User: How can a nanobody grip a site where charged side chains sit beside nonpolar ones and exposed backbone? The target is the heme-degrading monooxygenase HmoA from Streptosporangiales.

Target: MIARVWRATAAHPGQYRRVFEEEVLHDLQEVPGFRGAYLLADGPELVTLTLFDSMAAVRRFAGDGYEHEHVTPAARATLLRSDPAVRHYEVLAQADGPGG

Starting nanobody: QLQLVESGGGLVQAGGSLRLSCTASGFGNSSGWFRQGPGKEREFVASIYKYGGSTYYADSVKGRFTISRDNAKNTLYLQMNSLKSEDTAVYYCATAPGAYGRGRYPEEVDYWGKGTRVTVSS

Predicted starting complex, target first:
């Protein structure tokens, strides 16, 4: 399992949250090997954490340039800045919480 | 460098049909069509996702236009039915690397064709 991590800054994180839910999550639902996604915030600082079965699944979502950010005009309009580099991590351990 | 070559444009009467073709040595994970009418910005028309064949259409063409691809021929098609004068434009074939944006945004496009002109007369 691969974790894809992207970082950004938004003056109003709720505006980006709407774009994330309407575009990013929508586009992810049909990607073979997509397993889950989280949008994280600490004040204006945002992190997207997206889980995939493999690097092949990451490429099905992001294409061959998967280490570079992909930011639509709608998303860009909500951000002050973003990290042009996207990081990928192998998930070495995981557990589900008891309440689901 | 990839080259995308459009064909099938021309003059057609309102209510008529045309089929556009685009050939390439390869397409990214999303591919589709944009158009630019006189005095207008280039706008999204339709796209198709490589995996599973999901299609997307601009509201202005939904129900009248159908996008498809032939993987054996590396060819993308746009079937345009019930054409209106508002459909008059230069039509561009496009390809994008991934699923995000689904090739709907010009900023996500890796490669553009040169365009094929469609004129719809009344």
């Amino acid at each position: 399992m691969i974790a894809r991590v992207w970082r950004a800054t938004a003056a109003h994180p709720g505006q980006y949250r709407r774009v994330f839910e309407e575009e990013v999550l929508h586009d992810l639902q049909e990607v073979p090997g997509f397993r889950g996604a989280y949008l994280l915030a600490d004040g204006p600082e945002l992190v997207t954490l997206t889980l995939f079965d493999s690097m092949a699944a990451v490429r099905r979502f992001a294409g061959d340039g998967y280490e570079h950010e992909h930011v639509t005009p709608a998303a860009r309009a909500t951000l002050l800045r973003s990290d042009p580099a996207v990081r990928h991590y192998e998930v070495l351990a995981q557990a589900d919480g008891p309440g689901g | 460098q990839l080259q995308l070559v459009e064909s099938g444009g021309g003059l057609v009467q309102a209510g008529g049909s045309l089929r556009l073709s685009c050939t390439a040595s390869g397409f990214g994970n999303s591919s589709g069509w944009f158009r630019q009418g006189p005095g207008k910005e280039r706008e999204f028309v339709a796209s198709i996702y490589k995996y599973g064949g999901s299609t997307y259409y601009a509201d202005s063409v939904k129900g009248r236009f159908t996008i498809s691809r032939d993987n054996a021929k590396n060819t993308l098609y746009l079937q345009m039915n019930s054409l209106k004068s508002e459909d008059t434009a230069v039509y561009y074939c496009a390809t994008a690397p991934g699923a995000y944006g689904r090739g709907r945004y010009p900023e996500e496009v890796d490669y553009w064709g040169k365009g094929t002109r469609v004129t719809v007369s009344s």

Reply: It has to cover nonpolar surface while finding partners for the polar groups it takes out of water. Every structure here is predicted and every binding outcome inferred from those structures, with nothing measured. Numbering is sequential along each chain and follows no antibody scheme.

User: Could R102V weaken the interaction with the target?

Reply: Yes, it is predicted to. Valine removes a positive charge and shortens the side chain, but neither design has a reliable placement on the target, so contacts cannot explain the loss.

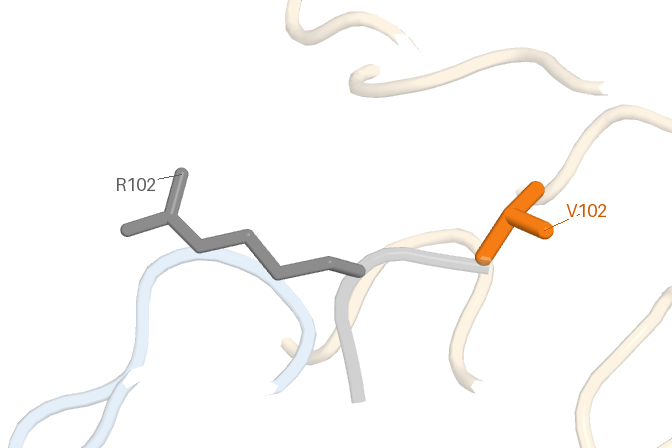
R102V, with the old side chain gray and overlaid on the new pose, the new one orange, and no target residue (blue elsewhere) close enough to draw. Only one of the repeated predictions is pictured each time, with dashes for its possible hydrogen bonds; only those that persist from model to model count as bonds in the text.

User: Say we put Y105F into the starting binder. Gain, loss, or no real change?

Reply: A predicted loss, so the start stays. The edit removes only a hydroxyl, but both poses are too uncertain to show what that group does.

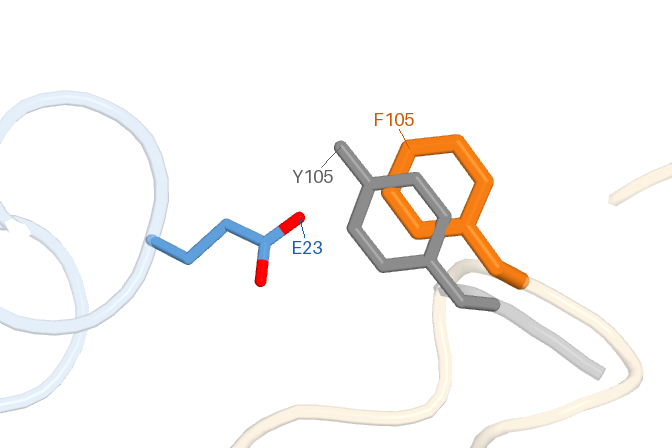
Y105F near target E23, with the old binder laid onto the new pose.

User: Hypothetically, would Y100M make binding worse or better?

Reply: Better, as modelled, and this becomes the best design so far. A credible pose emerges, with the flexible methionine against target F61 and H70. The uncertain starting pose leaves no tyrosine contacts to compare.

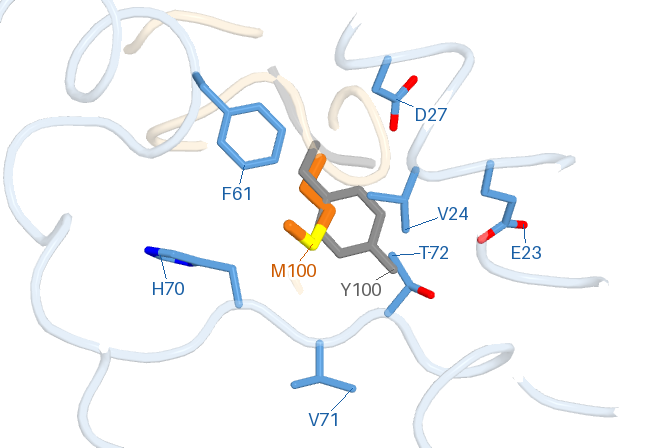
Y100M among target E23, V24, D27, F61, H70, V71 and T72.

User: Tell me whether adding S30R improves affinity.

Reply: Yes, predicted affinity improves, and the edit carries forward. Serine has no steady partner, whereas the longer, positive arginine forms a salt bridge with target E30, a plausible source of the gain. Binder Y56 replaces S54 in hydrogen bonding to that glutamate, binder Y49 meets target V31, and binder R102 loses its packing against target D27.

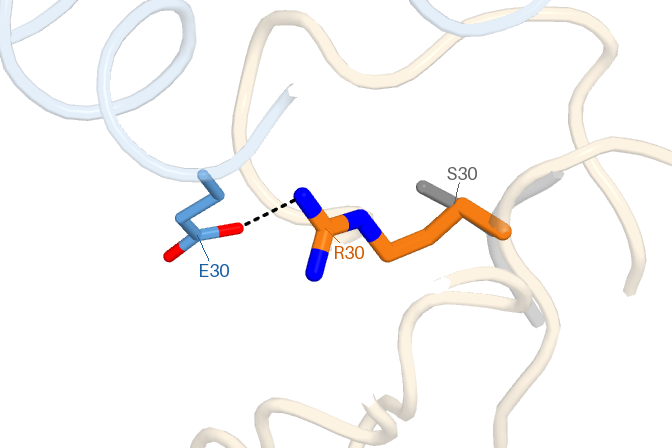
S30R beside target E30.

User: Could A99M/R104N weaken the interaction?

Reply: Yes, the prediction is much weaker. Beforehand, binder A99 rests against target F61 with a hydrogen bond between their backbones, and binder R104 pairs with target E23. Afterward there is no dependable pose. Added bulk, lost charge or both could be responsible.

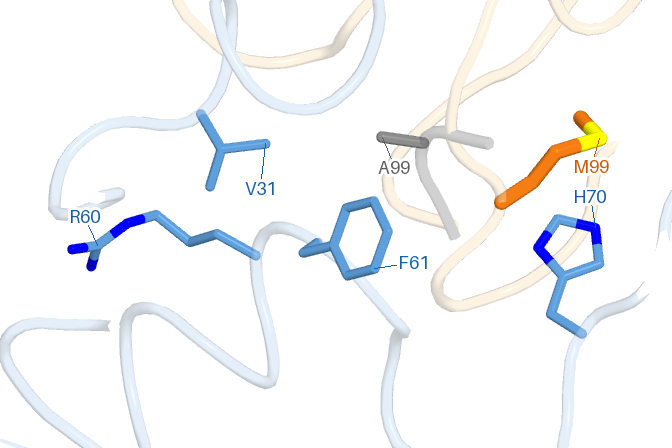
A99M laid onto the earlier pose, near target V31, R60, F61 and H70.

User: Say we introduce R102F. Gain, loss, or no real change?

Reply: A large predicted loss. Phenylalanine cannot replace arginine's salt bridge to target D27, and the placement becomes uncertain. Since valine also fares worse, this acidic spot seems to prefer a positive, hydrogen-bonding partner.

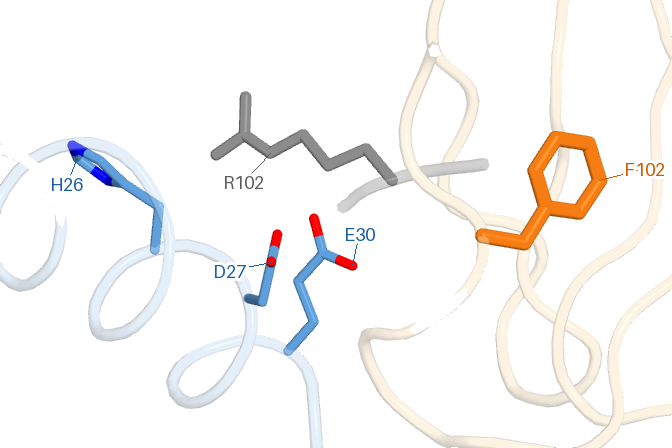
R102F laid onto the earlier pose, near target H26, D27 and E30.

User: Would M100T/Y105V make binding worse or better?

Reply: Far worse, by prediction. Binder M100 lies against target F61, H70 and T72, while binder Y105 hydrogen bonds to target E23 and covers T72 and P73. With two shorter, branched side chains, no clear pose remains. Lost reach is a plausible cause, though the edits' effects cannot be separated.

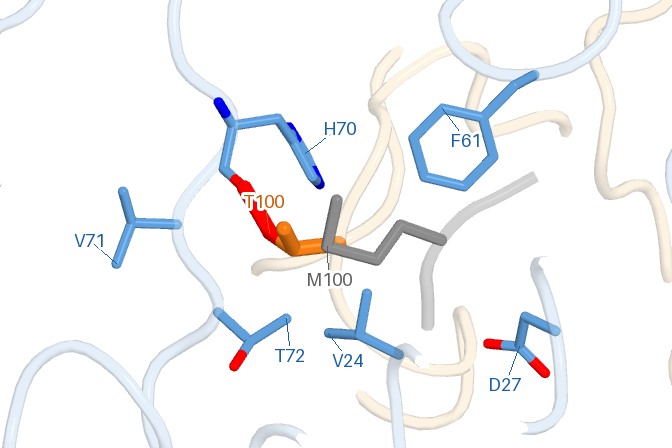
M100T among target V24, D27, F61, H70, V71 and T72.

User: Does Y56R improve affinity?

Reply: No, predicted affinity drops. Tyrosine leans on target E30 and hydrogen bonds to it, while arginine finds no lasting partner. Binder M100 also loses target T72. A positive charge near an acid does not guarantee a salt bridge.

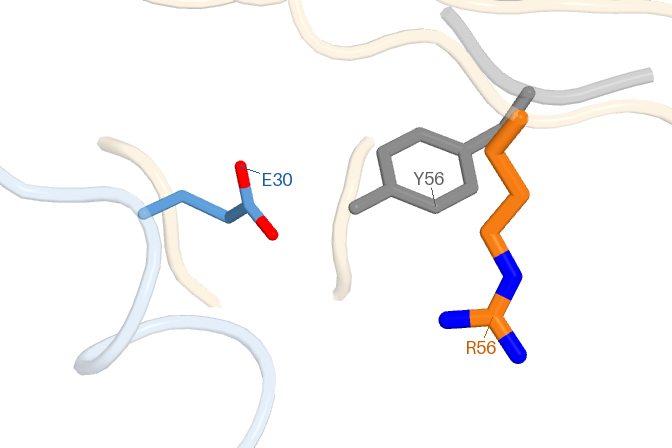
Y56R beside target E30.

User: Could G52T/P97E weaken the interaction?

Reply: Unlikely; it is expected to strengthen it, and both edits join Y100M/S30R in the best design so far. Threonine reaches target P32, where glycine has no steady contact. Binder P97 only grazes target A62 and G63, and glutamate extends that light touch to D64 and G65. Binder Y49 gains target P32 and binder R102 gains target H26, although binder M100 leaves target T72. Broader packing may explain the gain, but neither edit can take the credit alone.

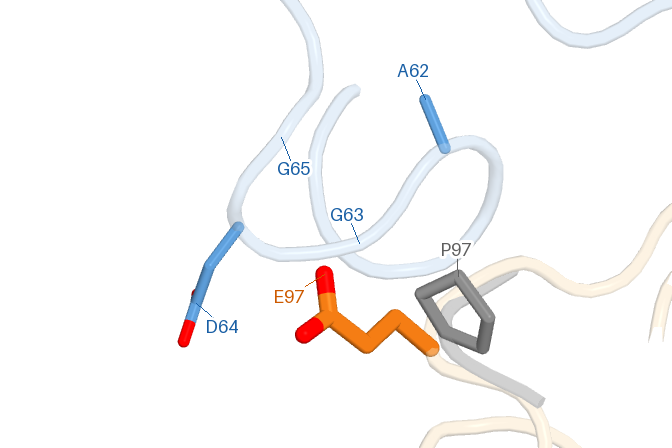
P97E beside target A62, G63, D64 and G65.

User: Say we add R104Y. Gain, loss, or no real change?

Reply: A large computed loss. The salt bridge to target E23 disappears and neutral tyrosine makes no stable contact instead, suggesting that the charge matters. Binder Y49 also slips off target P32.

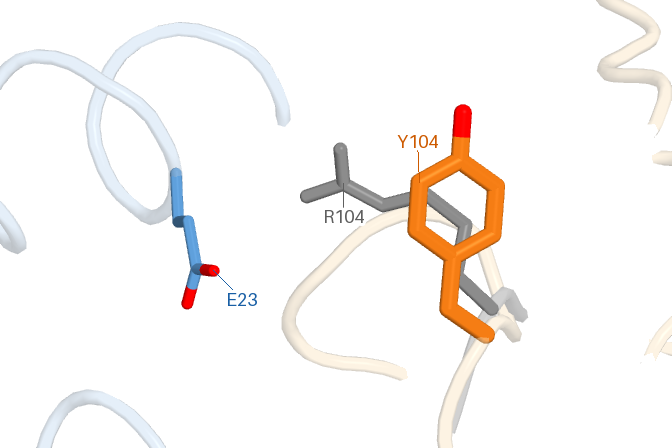
R104Y beside target E23.

User: Hypothetically, would N29G make binding worse or better?

Reply: Much worse, as modelled. Asparagine hydrogen bonds to the backbone of target R59 and R60 and nestles against the latter. Glycine has no side chain to do either, and may also loosen the binder's loop. Binder Y49 again loses target P32.

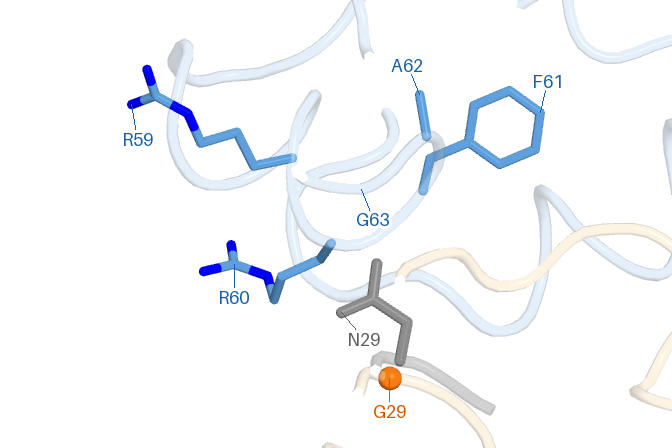
N29G beside target R59, R60, F61, A62 and G63.

User: Tell me whether Y51N improves affinity.

Reply: No, predicted affinity drops sharply. Tyrosine spans target P32 and R60, while asparagine reaches only the proline. Binder N29 loses part of its hold on target R59 and R60, and binder R30 loses its salt bridge. New hydrogen bonds from binder T52 and S54 to target E30 apparently cannot compensate.

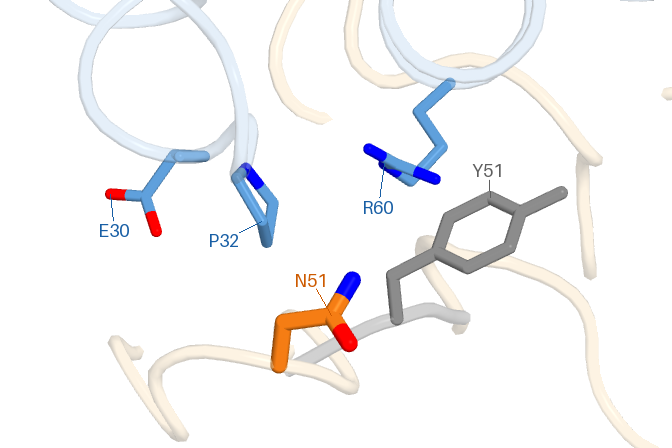
Y51N near target E30, P32 and R60.

User: Could Y105A weaken the interaction?

Reply: Yes, greatly, according to the prediction. Alanine gives up the hydrogen bond to target E23 and the ring's contacts with E23, T72 and P73. Binder R104 also loses its salt bridge, and binder Y49 leaves target V31 and P32, so the ring may steady the wider interface. The earlier loss with Y105F hints that the hydroxyl contributes too.

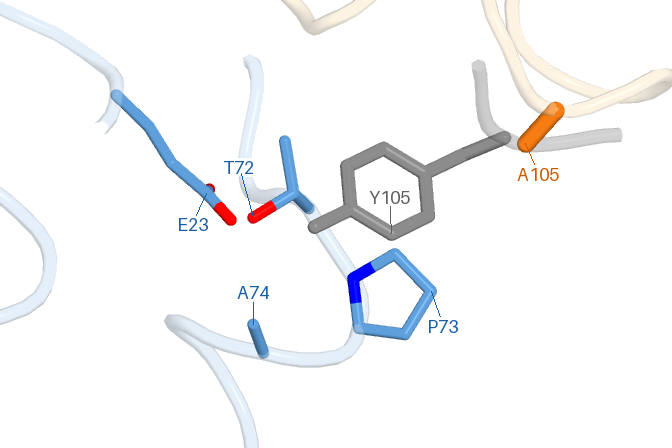
Y105A near target E23, T72, P73 and A74.

User: Say we make R104H. Gain, loss, or no real change?

Reply: A predicted loss. Histidine, shorter and usually neutral, only brushes target E23 where arginine forms a salt bridge. Together with R104Y, this suggests a need for both reach and charge.

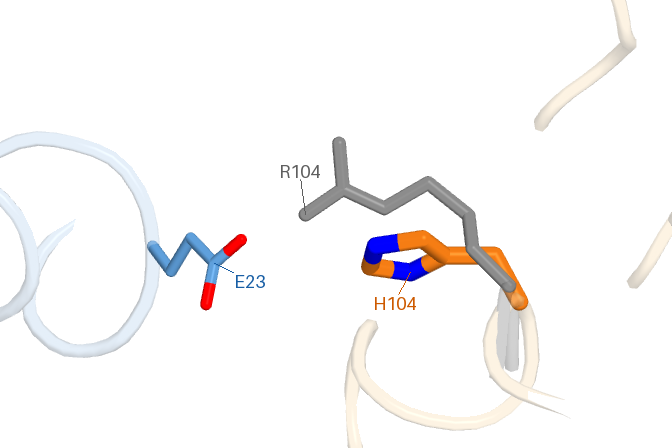
R104H beside target E23.

User: Would Y51K make binding worse or better?

Reply: Far worse, as computed. The ring lying across target P32 and R60 is gone, and the pose becomes unreliable. Lysine may be repelled by that arginine, but neutral asparagine also fares badly, so the missing ring is the simpler shared explanation.

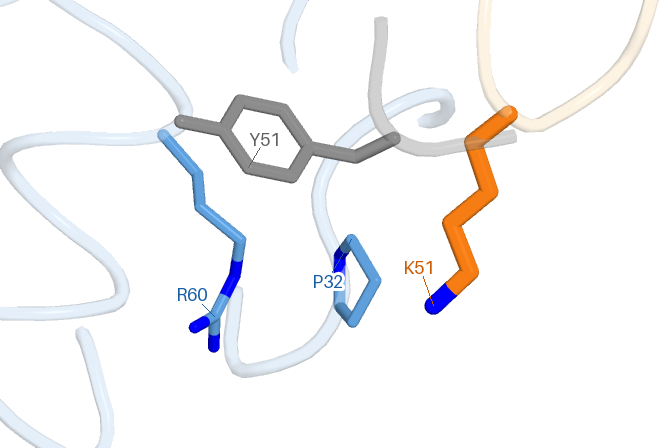
Y51K near target P32 and R60.

User: Does Y56F improve affinity?

Reply: No, predicted affinity is about steady, and tyrosine stays. Phenylalanine loses both the hydrogen bond and the packing with target E30, while binder A99 and R102 stop pressing on target F61 and H26, respectively. These contacts seem dispensable here, so losing target E30 probably does not by itself explain the Y56R result.

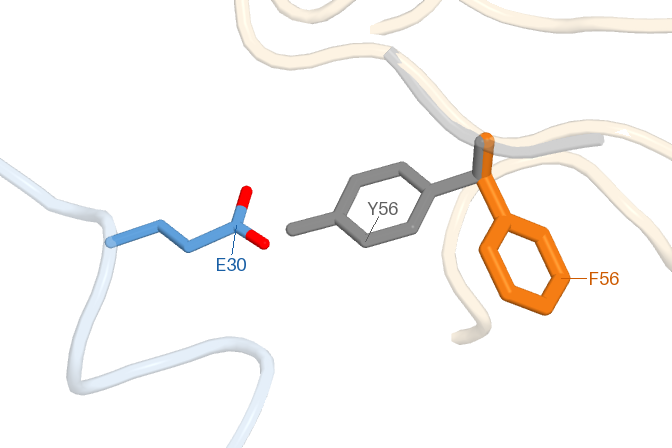
Y56F beside target E30.

User: Could M100Y weaken the interaction?

Reply: Unlikely; it is predicted to strengthen it, and the edit is kept. Tyrosine touches target F61, A62 and H70, just as methionine does. Binder S54 takes over from Y56 at target E30, and binder A99 loses its packing on target F61. These contacts do not clearly explain the gain. Because this reverses the earlier favorable Y100M, the preference probably depends on the binder's other residues.

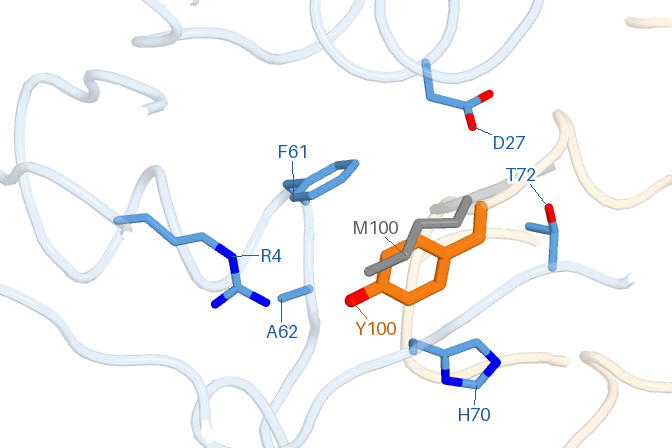
M100Y among target R4, D27, F61, A62, H70 and T72.

User: Which design is best overall?

Reply: The one carrying S30R/G52T/P97E, with the original tyrosine at position 100. It has a confidently modelled interface and is predicted to bind far better than the start.

Its sequence: QLQLVESGGGLVQAGGSLRLSCTASGFGNRSGWFRQGPGKEREFVASIYKYTGSTYYADSVKGRFTISRDNAKNTLYLQMNSLKSEDTAVYYCATAEGAYGRGRYPEEVDYWGKGTRVTVSS

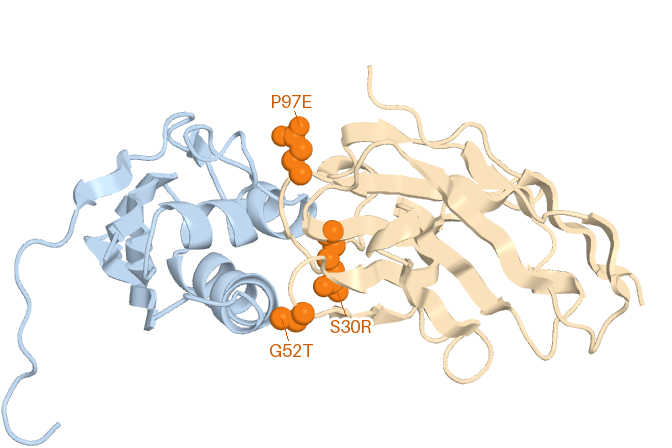
The whole final complex, with the target pale blue, the binder pale orange and the side chains changed by S30R/G52T/P97E as orange spheres.

User: What does this target want from a binder?

Reply: The predictions favor arginines facing its acidic helix. Binder R30 pairs with target E30, and binder R104 with target E23. Binder R102 ends up hydrogen bonding to target H26 and, through its backbone, to target D27.

They also favor tyrosines, which combine broad rings with hydroxyls: binder Y49 over target E30 to P32, binder Y51 across target P32 and R60, and binder Y105 on target E23, T72 and P73. Binder position 100 suits a large side chain against target F61 and H70, with tyrosine preferred in the final setting. The target's backbone from R59 to F61 finds partners in binder N29's side-chain amide and binder A99's backbone. Binder T52 and E97 are supported only as a pair, and position 56 accepts tyrosine or phenylalanine.

The predictions argue against removing the charge at binder positions 102 or 104, stripping the side chain at 29, giving up the rings at 51 or 105, or placing arginine at 56 merely because an acid is nearby.